# Reading an antibody interface with a PDZ domain-containing protein

The target is a PDZ domain-containing protein from *Deinococcus malanensis*, possibly just one domain of it: MGSESAVALPRTLAWQLYREHGGTGFEVERRGARRGGGFMVQTVTSNTPAEKAGLRWGDEIVEVNGQSVLHLSDAAMRLLLRGKVCTKLTVGVKRNGLARVQRITASRVLIRTP

The starting antibody Fv has these heavy and light chains: VH: QVQLLESGAELARPGASVKLSCKASGYTFTDYIMQWVRQRPGQGLEWIGAIYPKDGRTRYSQKFKGKATLTADTSSSTASMQLSSLASEDSAVYYCARFEDEKSYWGQGTSVTVSS VL: DIQMTQSPSSLSASLGGKVTITCKANQDVEELLAWYQHKPGKGPRLLIYYALLRASGISSRFSGSGSGRDYSFSISNLEPEDAATYYCLQGGNSQYTFGGGTKLEIK

Here is the predicted structure of the unmutated complex.
């Protein structure tokens, strides 16, 4: 687990009550200052489902589970990337040098929260 | 498949207490927050509170603090809500529900009638 | 506490038409907002979450939009089965708050 997200998570019941959250091992930052851009992969942690599934630094996430995230809030995006352990996350990415959106699926693993 | 089966209708007098139950099946009971919602006749839905069955932690709507008490029995996969000091405005249908981001599962509702 | 004001409280519309329902919060809810359909004798059904995303199995006739404090929900190409009461639900600040509901009748 990284030390903490660069963007604070909202105070949902999930944040307040769950002790264990699932993730796939990457962090994102919205492309540009305004909504309408995708989320740029900033880190991919070694030996995680995200790395094994082929997600890379610099990928621009434009869809999650088949739905556009271009207008989703930063907070909602971070919540959407988390989930229950053993559930799947599918992201659609724009990758430099490729014409089509690439679909990458990874299973969520345990991530501890403070 | 996920199912939430609620206890049967309750008839109570003012000032009494009732305990409603919600038996969960089709998923790991301790992994998900269970929520409670009510609907008074002719009114909209009201969130009452939630419990995390793994460790018993709760959150309550301000309106229902002191009115509702949520518990969970992990051995029977059953969440319960005790309503105390019943008054006529507590007559309603009460739902247990598991709703999170993209998923929502609801019990069939339990009718509570408070009359003298 | 977060309060949700939902408008209108009721409306009537024709088959094949389109309706729009709004919810306004008294503070920013960061798009942590859902839309539910509720019919008598059944449990509520999730249609839209995070203001924009459709729940699994929900027709693209249902859509949501909005940000900050102001949110909208629309149903296009109305069908008889769309007659129901609709609620927004905000899920921030470790609590949930439903809007007052909108009863939709199909003529």
């Amino acid at each position: 687990m990284g030390s903490e997200s660069a963007v604070a998570l909202p105070r949902t019941l999930a944040w307040q009550l769950y002790r264990e959250h699932g993730g796939t091992g990457f962090e994102v930052e919205r492309r540009g200052a305004r909504r309408g851009g995708g989320f740029m992969v900033q880190t991919v942690t070694s030996n995680t489902p995200a790395e094994k599934a082929g997600l890379r630094w610099g990928d621009e996430i434009v869809e999650v589970n088949g739905q556009s995230v271009l207008h989703l809030s930063d907070a909602a995006m971070r919540l959407l990337l988390r989930g229950k352990v053993c559930t799947k996350l599918t992201v659609g990415v724009k990758r430099n040098g490729l014409a089509r959106v690439q679909r990458i699926t990874a299973s969520r693993v345990l991530i501890r929260t403070p | 498949q996920v199912q939430l089966l609620e206890s049967g209708a309750e008839l109570a007098r003012p000032g009494a207490s009732v305990k409603l139950s919600c038996k969960a099946s089709g998923y790991t009971f301790t992994d998900y927050i269970m929520q409670w919602v009510r609907q008074r006749p002719g009114q909209g839905l009201e969130w009452i509170g939630a419990i995390y069955p793994k460790d018993g932690r709760t959150r309550y709507s301000q309106k229902f603090k002191g009115k509702a008490t949520l518990t969970a029995d992990t051995s029977s996969s059953t969440a319960s809500m005790q309503l105390s000091s019943l008054a006529s405005e507590d007559s309603a249908v009460y739902y247990c529900a598991r709703f999170e981001d993209e998923k929502s599962y609801w019990g069939q509702g339990t009718s509570v009638t408070v009359s003298s | 506490d977060i309060q949700m004001t939902q408008s209108p409280s009721s409306l009537s519309a024709s088959l094949g038409g389109k309706v729009t329902i709004t919810c306004k919060a008294n503070q920013d809810v960061e798009e942590l907002l859902a839309w539910y359909q509720h019919k008598p004798g059944k449990g509520p059904r999730l249609l839209i979450y995070y203001a924009l995303l459709r729940a699994s199995g929900i027709s693209s006739r249902f859509s949501g939009s909005g940000s900050g404090r102001d949110y909208s929900f629309s149903i296009s190409n109305l069908e008889p089965e769309d007659a129901a009461t609709y609620y927004c639900l905000q899920g921030g600040n470790s609590q949930y708050t439903f809007g007052g509901g909108t009863k939709l009748e199909i003529k």

Numbering is sequential along each chain, not by an antibody scheme. Binder residues are marked heavy or light; all others are the target's.

The site has two main patches. One runs from Pro10 to Arg19, with helical Leu13 and Leu17. The other joins helical Ala75, Ala76, Leu79 and Leu80 to loop residues including Leu72 and Ser73. Arg35 and Lys84 offer positive charges.

Every structure and outcome here is computed, not measured. Each round modifies the incumbent, the best design so far, and is judged against it.

## Round 1

Heavy Asp55 grazes Arg19, while light Leu53 packs against Gln67, Leu72 and Leu80. What happens to binding with heavy Asp55Asn/light Leu53Met?

It probably deteriorates sharply. The complex cannot be placed reliably, so no contacts tell us which swap is responsible.

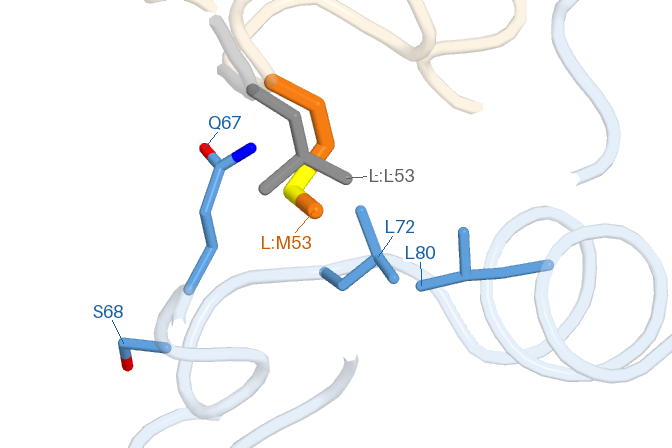
Light Leu53Met beside Gln67, Leu72 and Leu80, with the old side chain gray, the new one orange and target residues blue. Here and below, any dashes link polar atoms that lie close in one sampled model; the text counts only contacts that most of the models share.

## Round 2

Heavy Asp101 only brushes Leu79. Does heavy Asp101Gln represent an improvement?

No, a predicted regression. The glutamine reaches Ala14 and hydrogen-bonds to Leu79's backbone, but the binder shifts and heavy Ile33 loses Leu13 and Leu17. That lost packing may outweigh the gains.

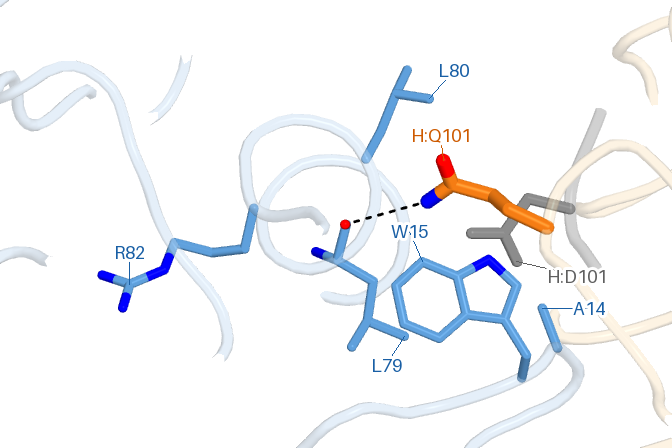
Heavy Asp101Gln with Ala14, Leu79 and Leu80.

## Round 3

Heavy Ile33 and Tyr52 share Leu17 and Tyr18, light Ser94 bonds backbone to backbone with Arg11, and light Tyr96 meets Leu13. Does heavy Ile33Leu/Tyr52Lys with light Ser94Pro/Tyr96Arg tighten or loosen the complex?

It loosens the modelled complex. The binder moves, bringing the leucine, lysine and proline to Trp15, while the arginine scarcely reaches Gln16. Trading hydrophobic packing for charged groups may hurt, though four swaps obscure the cause.

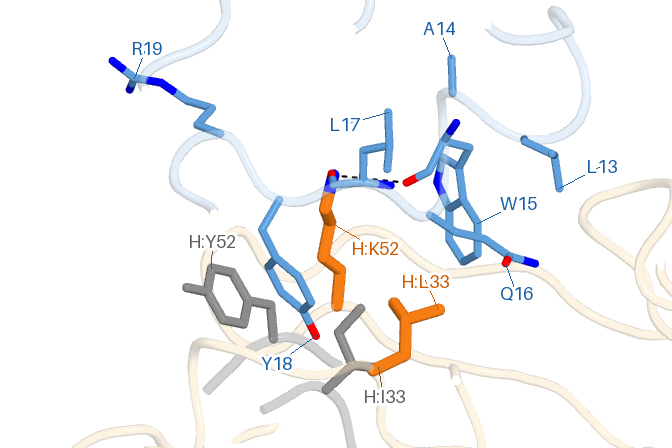
Heavy Ile33Leu/Tyr52Lys along the Leu13–Arg19 stretch.

## Round 4

Light Leu52, in CDR-L2, rests on His71 and Leu72. How does binding respond to light Leu52Ile?

It probably stays level, and the incumbent stands. Isoleucine keeps both partners, although some contacts elsewhere lapse. Either hydrophobic shape seems to fit.

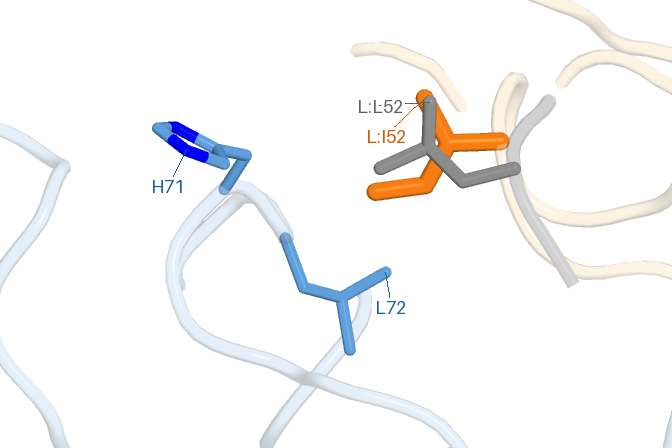
Light Leu52Ile beside His71 and Leu72.

## Round 5

Heavy Arg57, in CDR-H2, packs on Leu17 and hydrogen-bonds to the Gln16 and Leu17 backbones, close to the like-charged Arg19. Is heavy Arg57Leu an improvement?

No, predicted binding weakens. Leucine only skims Leu17 and Arg19, and the binder shifts. Perhaps removing the repulsion is not enough when the replacement packs poorly and offers nothing polar.

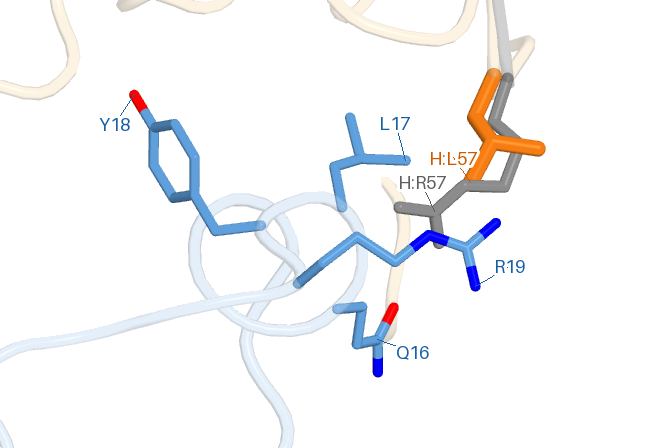
Heavy Arg57Leu near Gln16, Leu17 and Arg19.

## Round 6

Heavy Asp101 grazes Leu79, and light Asn93 shares a backbone hydrogen bond with Arg11. Does heavy Asp101Leu/light Asn93Ser tighten or loosen the complex?

The model loosens it greatly. No dependable arrangement emerges, leaving the cause unexplained.

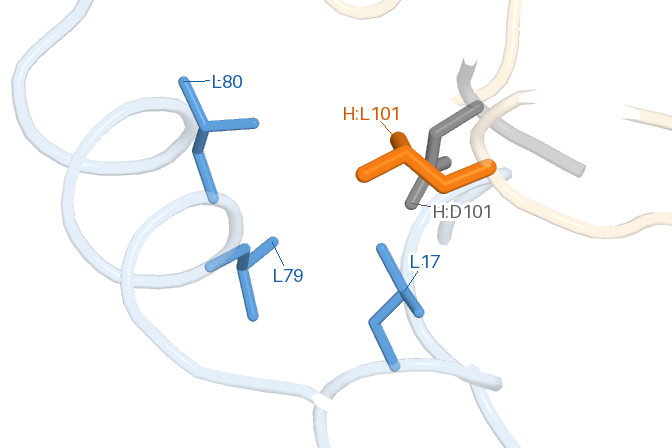
Heavy Asp101Leu with Leu17, Leu79 and Leu80.

## Round 7

Light Glu31, in CDR-L1, salt-bridges Arg35 and both packs against and hydrogen-bonds to Ser73. What does light Glu31Asp do to binding?

Binding probably improves, giving a new incumbent. Aspartate retains the bridge and the packing, though not the hydrogen bond, and light Glu30 gains Ala75. The shorter acid may let the loop settle closer.

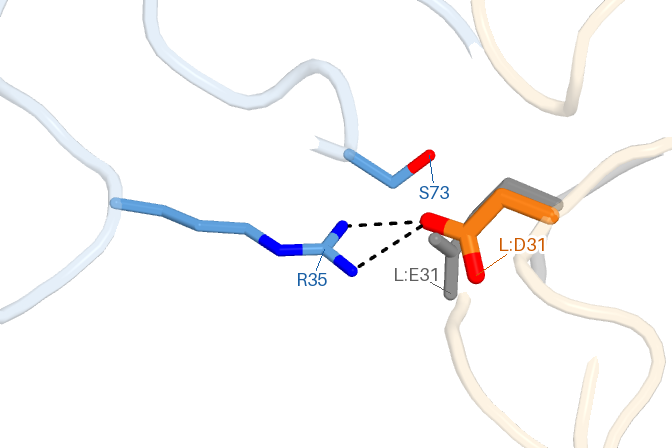
Light Glu31Asp with Arg35 and Ser73.

## Round 8

Heavy Tyr32, in CDR-H1, lies against Lys84. Would heavy Tyr32Gln be an improvement?

No, the prediction is a regression. Glutamine hardly meets Lys84, the binder moves, and heavy Asp31 and Ile33 lose their backbone hydrogen bonds. The broad ring probably steadies this loop.

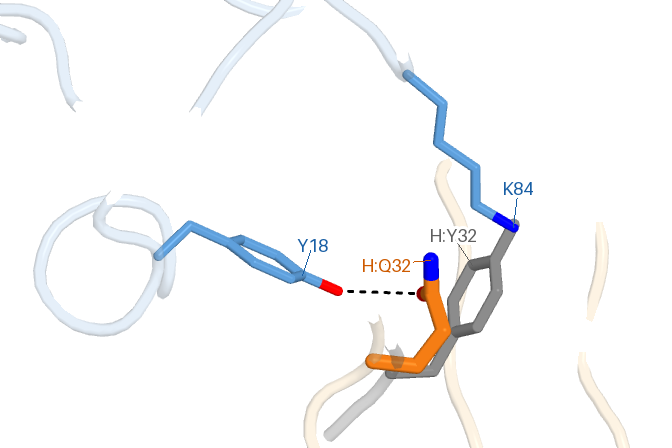
Heavy Tyr32Gln near Tyr18 and Lys84.

## Round 9

Light Leu32 covers Ala76 and Leu79. In CDR-L3, light Gly91 brushes Thr12, light Asn93 brushes Arg11, and light Ser94 bonds to Arg11's backbone. Is the complex tighter or looser with light Leu32Ile/Gly91Ala/Asn93Gly/Ser94Glu?

Tighter, by computation, and all four swaps carry forward. Isoleucine adds Ala75, glycine bonds backbone to backbone with Leu13, and glutamate hydrogen-bonds to Gln16; alanine still only brushes Thr12. Fuller packing and a reseated loop may both help, but their shares are unknown.

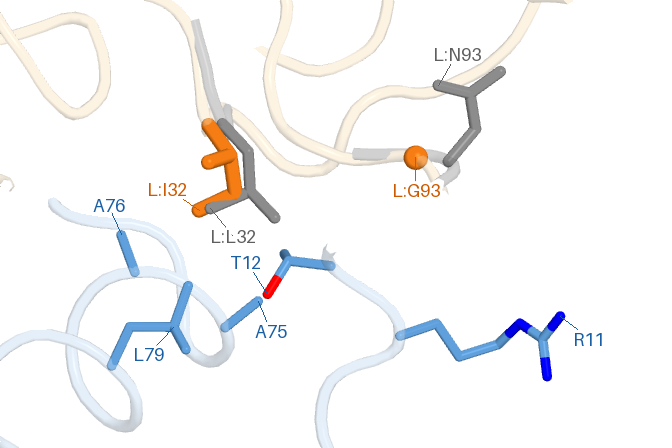
Light Leu32Ile/Asn93Gly with Arg11, Thr12, Ala75, Ala76 and Leu79.

## Round 10

Heavy Arg57 holds the Gln16 and Leu17 backbones while pressing against Arg19; light Gly92 skims Arg11 and Thr12. What happens to binding with heavy Arg57Glu/light Gly92Tyr?

It probably improves, and this becomes the incumbent. Glutamate gives up those hydrogen bonds but stays on Leu17, and tyrosine packs against Pro10. Relieved repulsion, new ring packing or both could account for it.

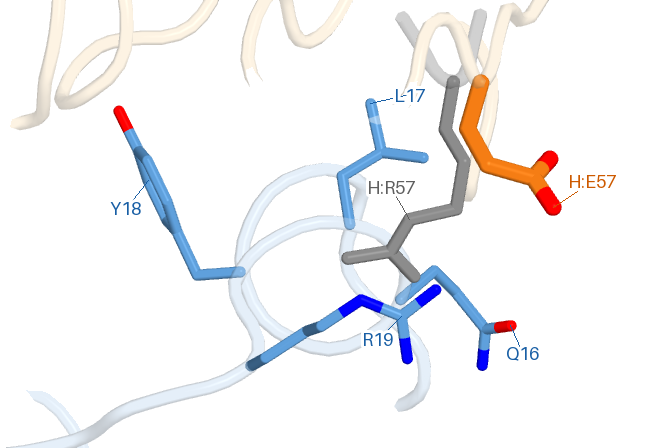
Heavy Arg57Glu beside Gln16, Leu17 and Arg19.

## Round 11

Heavy Asp101 now has no consistent partner. Does heavy Asp101Gln improve this incumbent?

No; predicted binding is about the same, so the swap is dropped. Glutamine bonds to the Leu79 and Arg82 backbones and packs on Leu80, without evident benefit. The same swap cost more in round 2, suggesting that context matters.

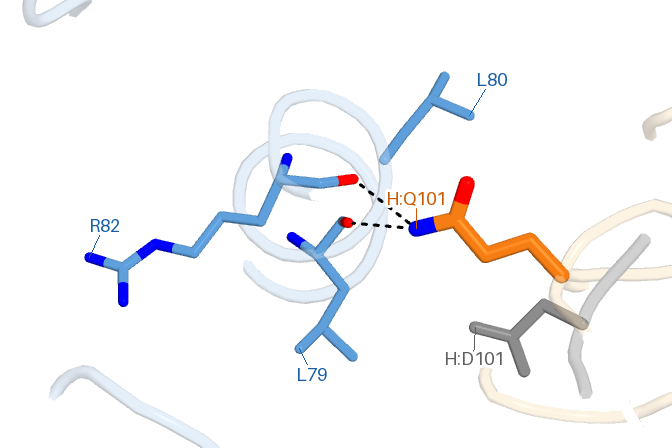
Heavy Asp101Gln with Leu79, Leu80 and Arg82.

## Round 12

Light Glu30 touches Ser73 and Ala75, light Asp31 bridges Arg35, light Tyr50 covers Ala76, Leu79 and Leu80, and light Ala91 grazes Thr12. Does light Glu30Asp/Asp31Thr/Tyr50Phe/Ala91Thr tighten or loosen the complex?

It loosens the modelled complex severely. Phenylalanine preserves the packing, but the Arg35 bridge and Ala75 contact vanish, and a shift pulls heavy Ile33 off Leu17 and Tyr18. The missing charge is one suspect among several.

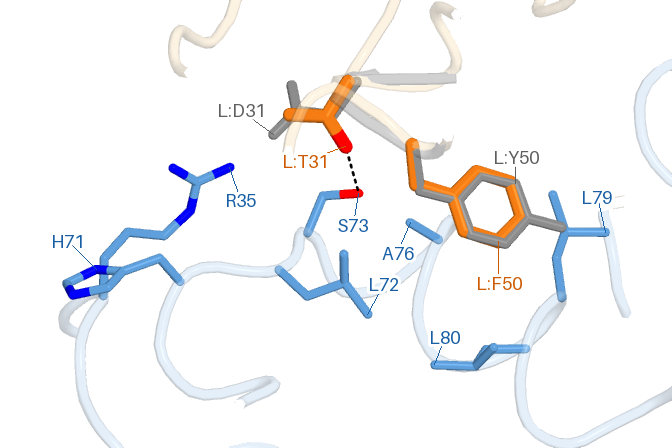
Light Tyr50Phe/Asp31Thr with Arg35, Ser73, Ala76, Leu79 and Leu80.

## Round 13

Heavy Met34 makes no lasting contact, while light Tyr96 packs on Leu13. How does binding fare with heavy Met34Ile/light Tyr96Leu?

It probably deteriorates. The isoleucine stays out of contact, and the leucine leaves Leu13, merely brushing Gln16. Losing the ring's reach is a plausible cause, though an internal effect of the heavy swap remains possible.

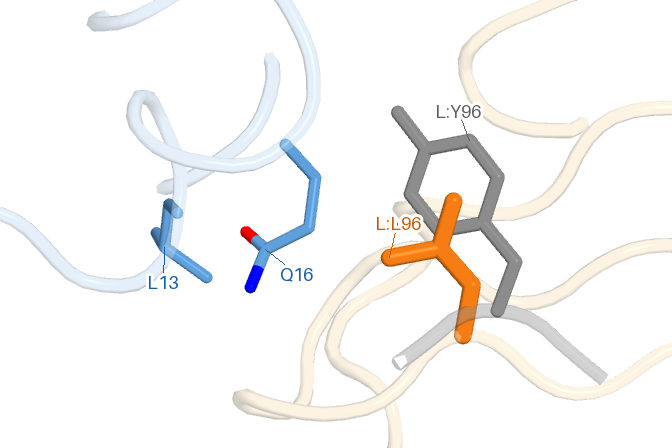
Light Tyr96Leu near Leu13 and Gln16.

## Round 14

Heavy Asp55 now bridges Arg19, light Asp31 bridges Arg35, light Tyr92 covers Pro10, and light Gly93 bonds to Leu13. Is heavy Asp55Arg with light Asp31Glu/Tyr92Val/Gly93Leu an improvement?

No, a computed regression. The arginine gains backbone hydrogen bonds but faces Arg19's like charge. Glutamate keeps its bridge, valine hardly reaches Pro10, and leucine loses the Leu13 bond. Repulsion and lost contacts may each contribute.

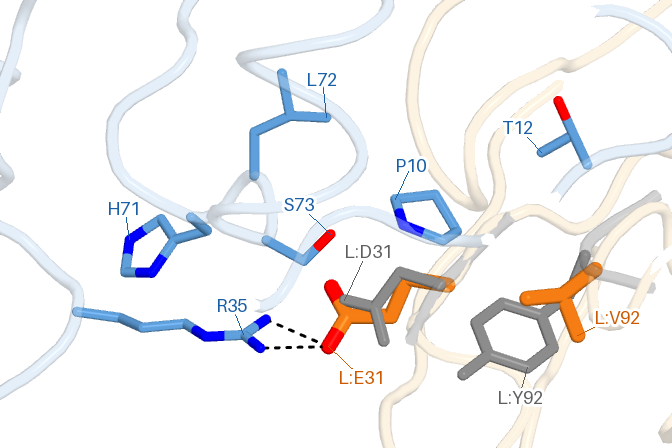
Light Asp31Glu/Tyr92Val with Pro10, Arg35 and Ser73.

## Round 15

Heavy Tyr52, in CDR-H2, packs against Leu17 and Tyr18. Does heavy Tyr52Asp tighten or loosen the complex?

The prediction is looser. Aspartate bridges Arg19 and touches Trp15, but the binder shifts and heavy Ile33 loses Tyr18. A salt bridge apparently cannot replace this aromatic packing.

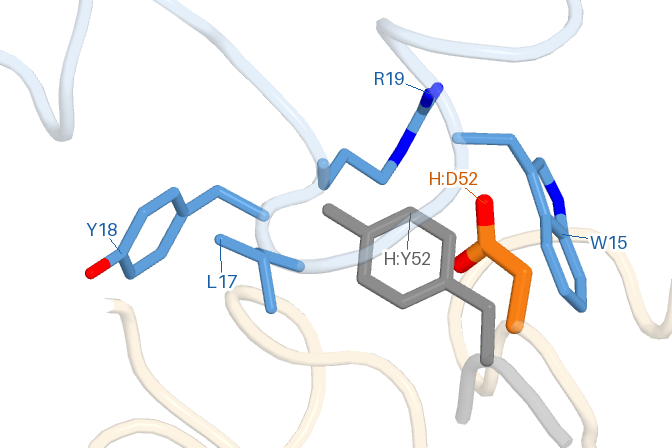
Heavy Tyr52Asp with Trp15, Leu17, Tyr18 and Arg19.

## Round 16

Light Glu30 meets Ser73 and Ala75, and light Tyr50 spans Ala76, Leu79 and Leu80. What becomes of binding with light Glu30Asp/Tyr50Val?

It probably weakens. Aspartate keeps the backbone bond to Ser73 but loses Ala75; valine touches Leu72 and Ala76 but misses Leu79 and Leu80. The smaller pair likely leaves the helix less well covered.

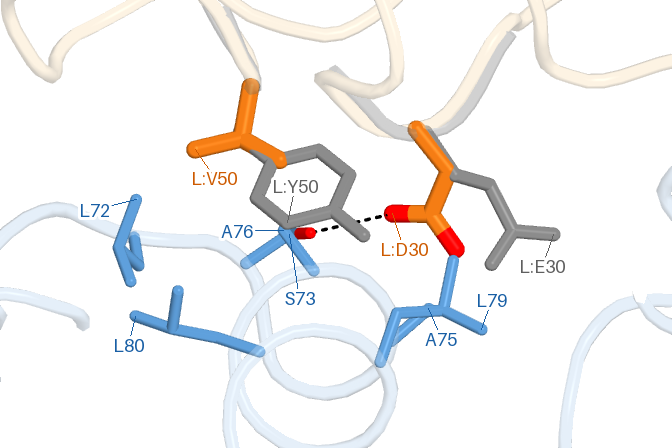
Light Tyr50Val/Glu30Asp with Ser73, Ala75, Ala76, Leu79 and Leu80.

## Round 17

Heavy Ile33 packs on Leu17 and Tyr18, bonding to the latter through its own backbone, and light Gly93 bonds to Leu13. Does heavy Ile33Ala/light Gly93Ser represent an improvement?

No, binding is expected to worsen. Alanine makes only glancing contacts, serine's backbone bonds to Gln16 instead, and the binder shifts. Lost bulk or an altered light-chain loop could be responsible.

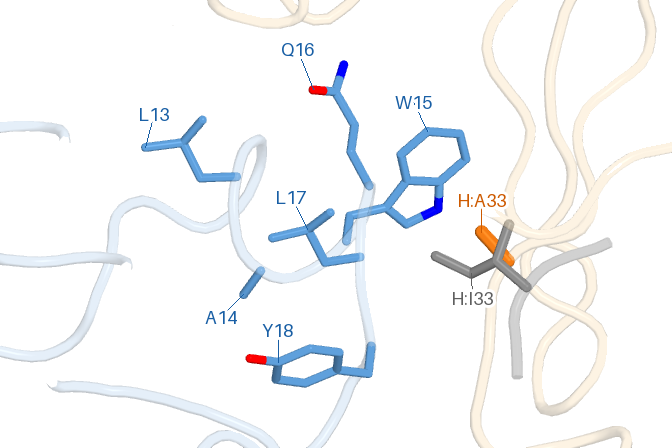
Heavy Ile33Ala along the Leu13–Tyr18 stretch.

## What the target wants

The best design comes from round 10 and carries heavy Arg57Glu with light Glu31Asp/Leu32Ile/Gly91Ala/Gly92Tyr/Asn93Gly/Ser94Glu. It is predicted to bind far better than the start, with a confidently modelled interface.

Its sequences are: VH: QVQLLESGAELARPGASVKLSCKASGYTFTDYIMQWVRQRPGQGLEWIGAIYPKDGETRYSQKFKGKATLTADTSSSTASMQLSSLASEDSAVYYCARFEDEKSYWGQGTSVTVSS VL: DIQMTQSPSSLSASLGGKVTITCKANQDVEDILAWYQHKPGKGPRLLIYYALLRASGISSRFSGSGSGRDYSFSISNLEPEDAATYYCLQAYGEQYTFGGGTKLEIK

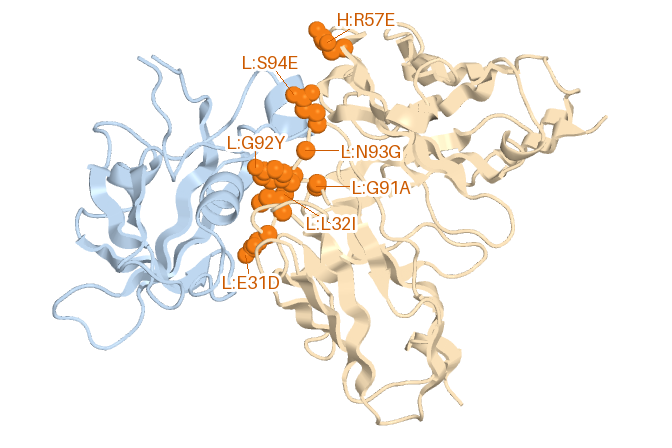
The final complex, with the target pale blue, the binder pale orange and side chains changed from the start as orange spheres.

The predictions favor hydrophobic and aromatic cover on both patches. Heavy Ile33 and Tyr52 hold Leu17 and Tyr18, while light Tyr96 meets Leu13 and light Tyr92 meets Pro10. Light Ile32, Tyr50 and Leu53 cover the Ala75–Leu80 helix, and light position 52 accepts leucine or isoleucine.

Around that packing, they favor a short acid at light 31 for Arg35, acids at heavy 55 and 57 near Arg19, and a ring at heavy 32 against Lys84. Light Gly93 and Glu94 supply hydrogen bonds to Leu13 and Gln16. Many of these preferences rest on combined swaps and remain tentative.

The models argue against shrinking the rings, placing positive charge beside Arg19, and gaining a polar contact at the expense of packing on Leu17 and Tyr18.